A sulfur carrier subunit of bacterial molybdopterin synthase posed a mixed chemical problem: the site combined aromatic and aliphatic side chains with positively charged arginines and exposed backbone. The binder, an antibody Fv, had to cover the oily surface while accommodating the polar groups beside it.

Target sequence: MASKTVSVRYFAALREQRGLSEESRQTVAETPAELYEELKAEFGFSLRRDQLRVATNSSYVEMNSPLKEGDVLTFIPPVAGG

Starting antibody: VH: EVQLVQSGAEVKKPGASVKVSCKASGYTFDGYVYHWVRQAPGQGLEWIGGIFPELDLIFYRRKFQGRVTMTADTSTSTVYMELSSLRSEDTAVYYCARKLYWSPSERDYWGQGTLVTVSS VL: DVQVTQSPSSLSASVGDRVTITCRSSQSFKDDGWGNDLSWYLHKPGKAPQLLIYEVSKRASGVPDRFSGSGSGTDFTLTISSLQPEDFATYYCQQYDDGLLTFGQGTKVEIK

Here is the predicted structure of the unmutated complex.
């Protein structure tokens, strides 16, 4: 499993739960989905993976897409309220 | 109090580009997505794309991908839409609209519209 | 891409009539916390679109109670219970999904 460095951006509920807006992270995760499960386990995020959308490099991507060295990921939670 | 003020009307020749600005007064960009919608004569409303400056996310309708560029300037609270390789079919009134990110509410503000005319 | 089909494309009505406009989405919303933001707009030439209904059934601020929205799944309805002279306009449904907007084709409501 190859380790890679990515940037993770947190928004709304995830930013509140993490206490940060952005961080650099080394991971062996191969997809955004695997990365989210690592972060959820570590920081106790309450949202399920299927409740999120993910973007890399300014565009939405699939949760099971390949995660690459240097990617800038944003996990996007659903709308609060409603 | 909240206003979206767009740049003035433009007349362009086929093959040129146009860049329309939309300045938001009294607010930061935080939490808002800025959309561009146009209406050609005799046609319905057509979404072009949107930009979410806080997350640096850009959404283009597939039809316009490759011809449209959207940018934002956080220091002036201004978003831009540039449409290149203009054709006569691009003649339309172009609107910017602001929606709160994923919070469905009446916080839906529209600019006054910008007429872009493409003619030889 | 989500497709939104509006019906009818036009109609003629008199002041006081009950008007119903329907909107069908090509895809149901999933129970994943991403709400259905199905909105209705009124649009008159030379003016920006005016939001009437958001979240399927909620009236925007200042919108008269003769306007109501309903629906679920893929089928949505705008109802004007008693048409007024200022209501002659083109109406659009609009679906907001994952940062994307999709407008219906529009329904022109004309005076009979």

All structures and outcomes described here were computed, with each predicted complex judged at its interface, and none was measured. Residues are numbered sequentially along each chain, without an antibody numbering scheme.

The first design changed heavy-chain L to S at position 57 and W to M at position 102. Versus the starting antibody, it was predicted to be a far weaker binder. Heavy-chain L57 had rested against target S58, and W102 against target V79. The mutant could not be placed reliably, so its contacts were unknown.

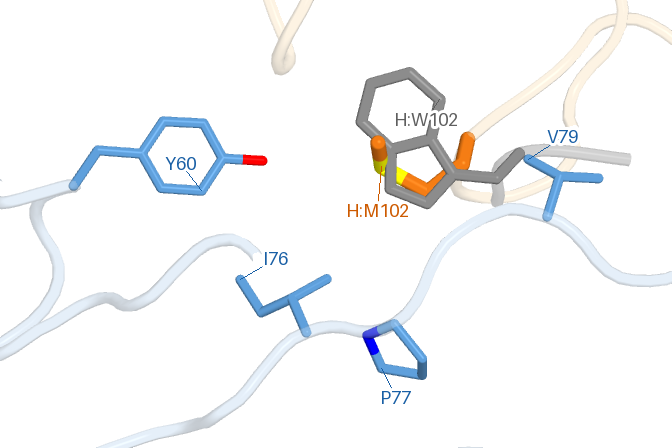
Heavy-chain W to M at position 102, overlaid on the earlier pose near target P77 and V79, with the old side chain gray, the new one orange and the target blue. Each close-up shows one of several predicted models, with close polar atoms joined by dashes; only those that persist from model to model count as bonds in the text.

Heavy-chain K to R at position 99 and W to G at position 102, assessed against the target, gave essentially no change in predicted affinity. Neither residue at 99 made a lasting contact. Glycine only grazed target V79, but heavy-chain L100 now packed there, perhaps compensating for the missing ring. The starting antibody was retained.

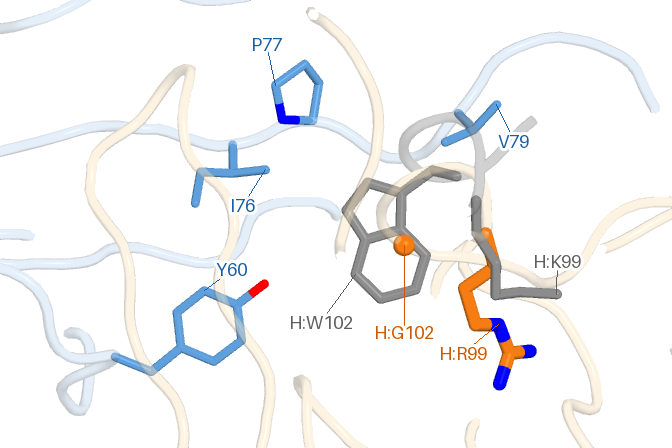
Heavy-chain W to G at position 102 and K to R at position 99, with target Y60, I76, P77 and V79.

Heavy-chain W to R at position 102, with light-chain E to Q at position 55, was computed to be affinity-reducing. The tryptophan had covered target V79, whereas the glutamate had no steady partner. No trustworthy complex emerged to explain the loss.

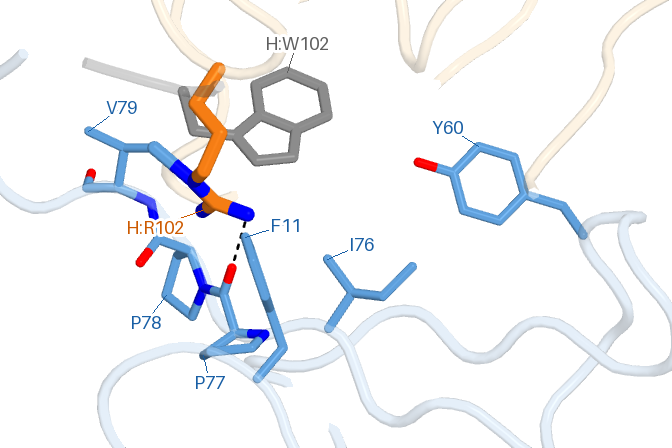
Heavy-chain W to R at position 102, with target F11, P77, P78 and V79.

The next design combined heavy-chain L to I at position 55 and W to Y at position 102 with light-chain G to P at position 33. Its modelled affinity appeared higher than the starting antibody's, making it the best design so far. Heavy-chain I55 kept a backbone hydrogen bond to target R9 and packing on F11 and T74, while adding I76. Where tryptophan had packed only on target V79, tyrosine also reached F11, A12, P77 and P78, and hydrogen-bonded to the P77 backbone.

Light-chain P33 turned a glancing contact into a backbone-to-backbone hydrogen bond with target V79. Together these gains presumably outweighed two light-chain losses: the D32 salt bridge to target R53 and the W34 hydrogen bond to target Q51.

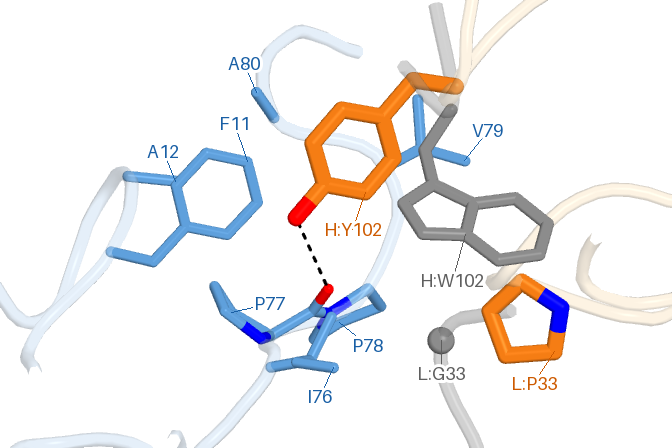
Heavy-chain W to Y at position 102 and light-chain G to P at position 33, with target F11, A12, P77, P78 and V79.

A mutant with heavy-chain F to M at position 52 and light-chain D to R at position 98 was expected to bind far less avidly than the best design so far. Methionine preserved packing on target F11. However, the aspartate had formed a salt bridge with target R53, and arginine put a positive charge there instead. Repulsion plausibly contributed to the loss. The pose shifted, and although new contacts formed, heavy-chain I55 lost target T74 and I76.

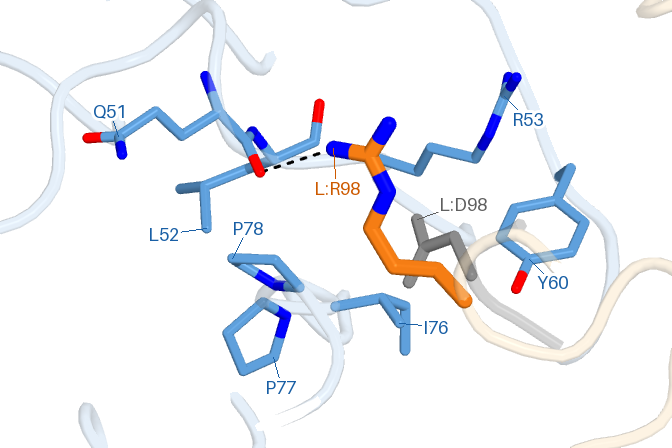
Light-chain D to R at position 98 near target Q51, R53 and Y60, with the old binder overlaid on the new pose.

Heavy-chain Y to F at position 34 and I to L at position 58 together favored predicted binding, and both were carried forward. The contacts did not explain why. Position 34 had no steady target partner before or after, leucine kept isoleucine's packing and backbone hydrogen bond with target S58, and heavy-chain Y101 lost its packing on target F11.

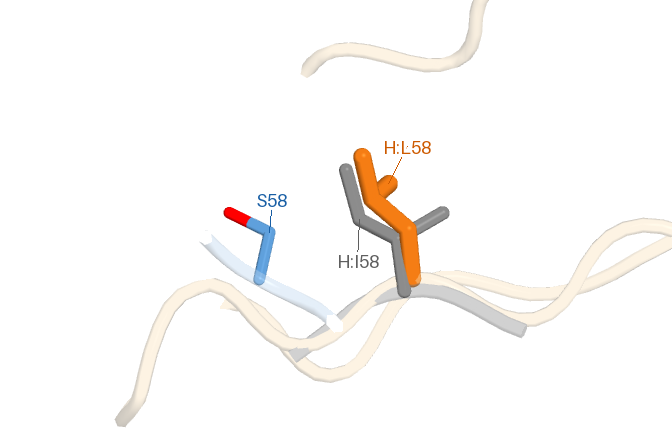
Heavy-chain I to L at position 58, beside target S58.

Next came heavy-chain F to Y at position 52 and L to F at position 58. Versus the best design so far, this was predicted to be a much weaker binder. The original residues had contacted target F11 and S58, respectively. Both replacements were larger and may have crowded the interface, but no dependable pose supported that inference.

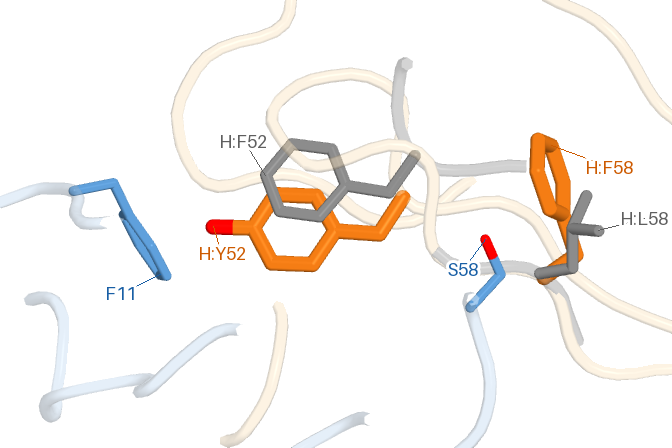
Heavy-chain L to F at position 58 and F to Y at position 52, with target F11 and S58.

Heavy-chain F to V at position 52 and D to Q at position 56, evaluated together, gave a large loss in computed affinity. The mutations removed a ring that had lain against target F11 and a charge that had paired with target R9. Either could have mattered, and the new binding geometry remained uncertain.

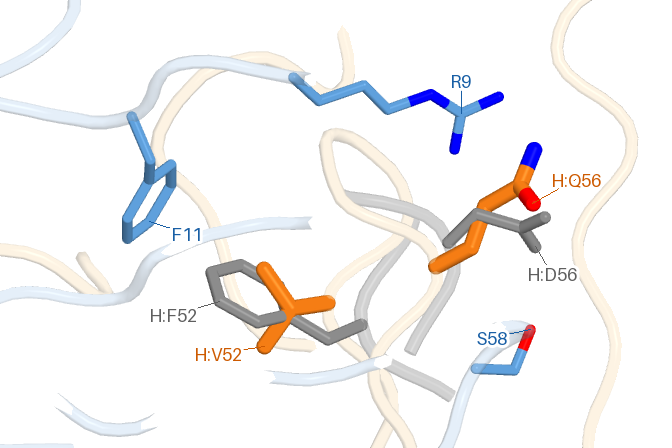
Heavy-chain D to Q at position 56 and F to V at position 52, with target R9, F11 and S58.

For heavy-chain L to T at position 57 with Y to F at position 102, the prediction was reduced affinity. Threonine kept contact with target Y60 and exchanged S59 for A55. Phenylalanine, lacking tyrosine's hydroxyl, lost the bond to the target P77 backbone and merely brushed V79. The salt bridge from heavy-chain E54 to target R15 also disappeared, leaving several possible causes.

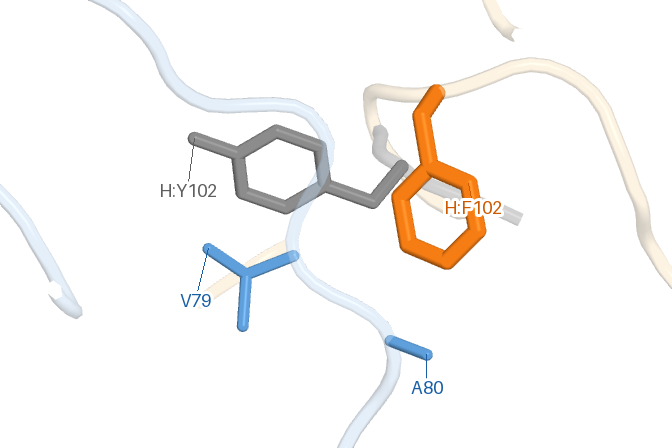
Heavy-chain Y to F at position 102 near target V79 and A80, with the old binder overlaid on the new pose.

With heavy-chain L to A at position 57 and Y to M at position 101, modelled affinity seemed far lower than that of the best design so far. Leucine had packed against target S59 and Y60, while tyrosine had hydrogen-bonded to target Y60 and leaned on I76. Disturbing these contacts may have been costly, though the mutant's placement was too uncertain to tell.

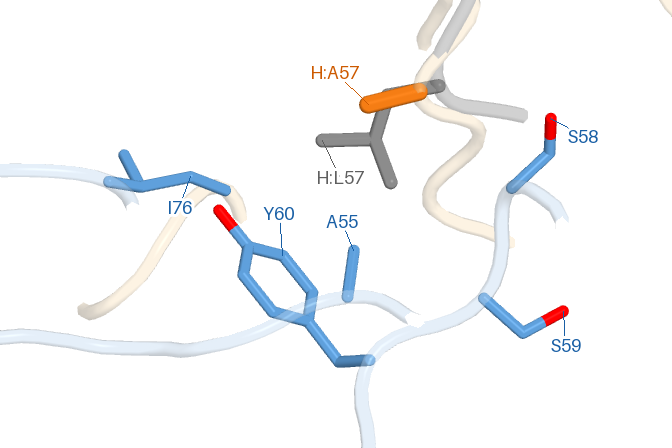
Heavy-chain L to A at position 57, with target A55, S58, S59 and Y60.

The single mutant with heavy-chain D to G at position 56 was expected to bind less tightly than the best design so far. Glycine kept the backbone hydrogen bond to target S58, but lost the side-chain bond to that serine and the salt bridge with target R9. This suggested that the carboxylate itself was useful.

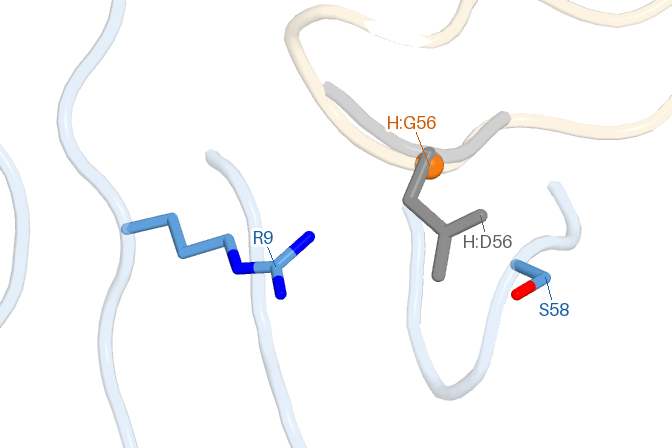
Heavy-chain D to G at position 56, with target R9 and S58.

Heavy-chain Y to V at position 102, on its own, disfavored predicted binding. Tyrosine had spanned target F11, P77, P78 and V79 and bonded to the P77 backbone, whereas valine only skimmed V79 and A80. A short hydrophobic side chain apparently could not replace the ring's reach and its hydrogen-bond donor.

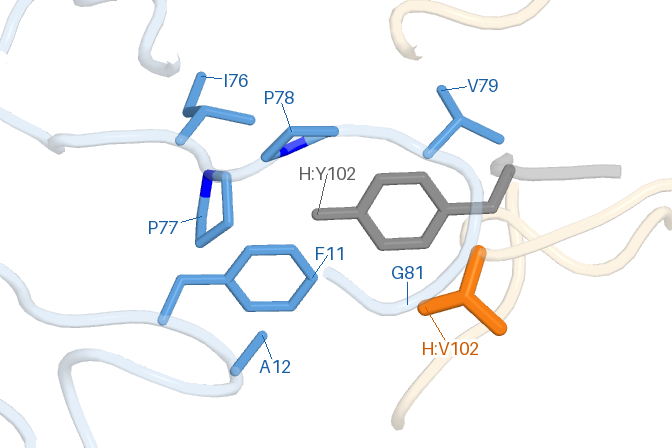
Heavy-chain Y to V at position 102, with target F11, P77, P78 and V79.

Another design changed only heavy-chain Y to F at position 101. Versus the best design so far, it was predicted to be the stronger binder, and it was kept. The ring stayed on target I76, gave up its hydrogen bond to Y60 and gained packing on F11. A nonpolar ring may have suited this oily patch better, although the same F11 contact had also appeared in designs that fared worse.

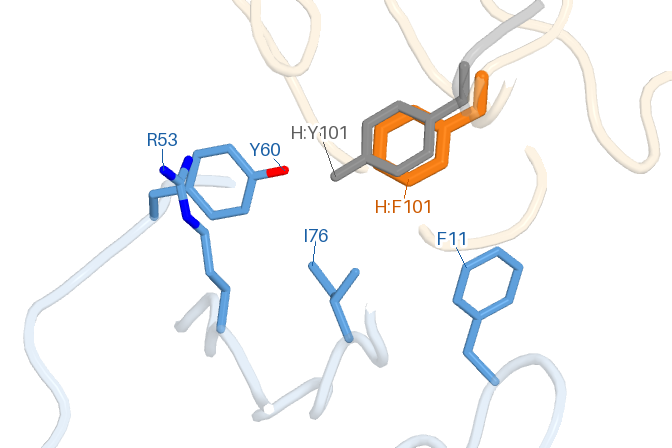
Heavy-chain Y to F at position 101, with target F11, R53, Y60 and I76.

Heavy-chain L to H at position 58, F to L at position 59 and F to L at position 101, assessed against the target, produced a steep drop in predicted affinity. The first two positions retained their contacts with target S58 and Y60. Heavy-chain L101, however, left target F11 and I76 for V79 and a backbone hydrogen bond with A80. Vacating that patch was a plausible cause, though no design tested this mutation alone.

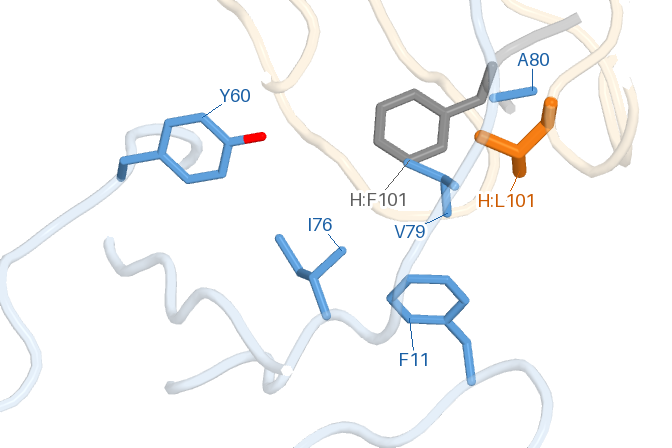
Heavy-chain F to L at position 101, with target F11, I76, V79 and A80.

Heavy-chain E to D at position 106 was computed to be roughly affinity-neutral and was not kept. Neither acid made steady contact with the target, so shortening the side chain probably changed little.

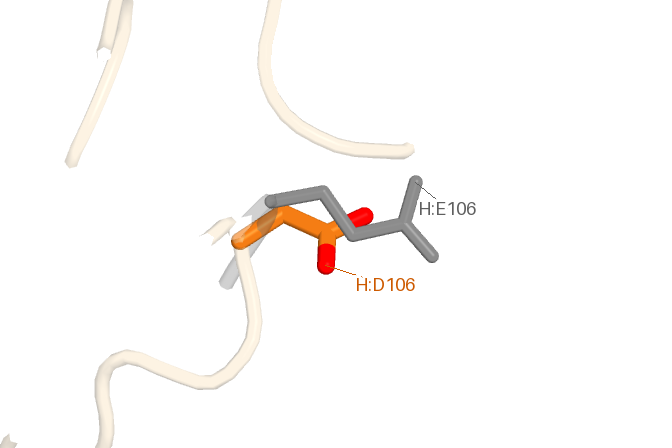
Heavy-chain E to D at position 106, with no target residue near enough to draw.

Heavy-chain L to Q at position 58 and F to L at position 59 were then combined with light-chain W to Y at position 34. Predicted affinity appeared much lower than that of the best design so far. Glutamine kept the backbone bond to target S58 but lost the packing, and heavy-chain L59 still met target Y60. The tryptophan had covered target Q51, L52, R53 and P78. Tyrosine instead packed on R53, I76, P77 and P78 and bonded to the backbone of Q51, R53 and I76. Hydrogen bonds must repay the cost of displacing water, so these may have added little, but the contacts singled out no cause.

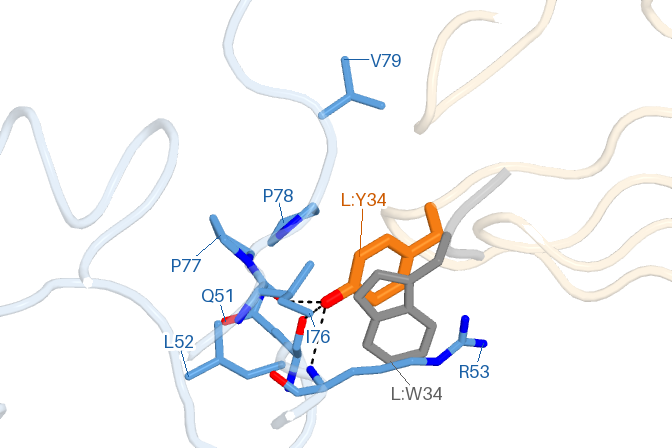
Light-chain W to Y at position 34, with target Q51, L52, R53, I76 and P78.

The best design overall carried heavy-chain F34, I55, L58, F101 and Y102 and light-chain P33. It was predicted to bind far better than the starting antibody, with moderate confidence in its modelled interface.

Final antibody: VH: EVQLVQSGAEVKKPGASVKVSCKASGYTFDGYVFHWVRQAPGQGLEWIGGIFPEIDLLFYRRKFQGRVTMTADTSTSTVYMELSSLRSEDTAVYYCARKLFYSPSERDYWGQGTLVTVSS VL: DVQVTQSPSSLSASVGDRVTITCRSSQSFKDDPWGNDLSWYLHKPGKAPQLLIYEVSKRASGVPDRFSGSGSGTDFTLTISSLQPEDFATYYCQQYDDGLLTFGQGTKVEIK

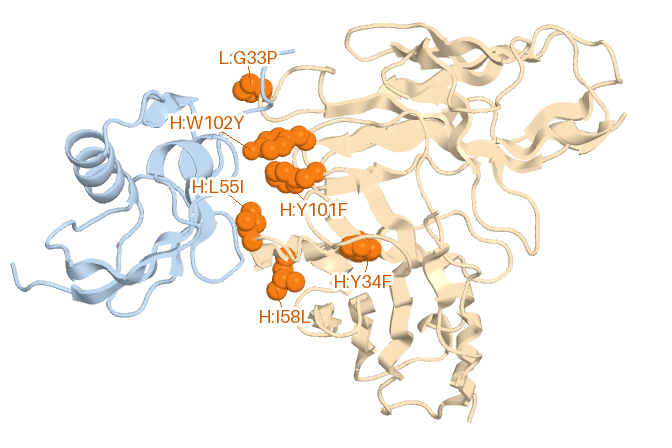
The final complex, with the target pale blue, the binder pale orange and side chains that differ from the start as orange spheres.

Taken together, the predictions favored two neighboring heavy-chain rings with different jobs: phenylalanine at 101 against target F11 and I76, and tyrosine at 102, whose hydroxyl reached the target P77 backbone. Hydrophobic heavy-chain F52 and I55 also covered target F11, while L57, L58 and F59 lay along target S58 to Y60. Light-chain W34 covered target Q51 to R53 and P78. These supporting positions were only mutated in combinations, so their individual preferences remained less certain.

The favored design also placed acids near the target's arginines: heavy-chain E54 by R15, light-chain D98 by R53, and heavy-chain D56, which bonded to target S58 and in some models R9. The predictions argued against removing the acid at heavy-chain 56 or replacing heavy-chain Y102 with valine. More tentatively, they disfavored a positive charge beside target R53, a smaller side chain at heavy-chain 57, and loss of the rings at heavy-chain 52, 59 or 101.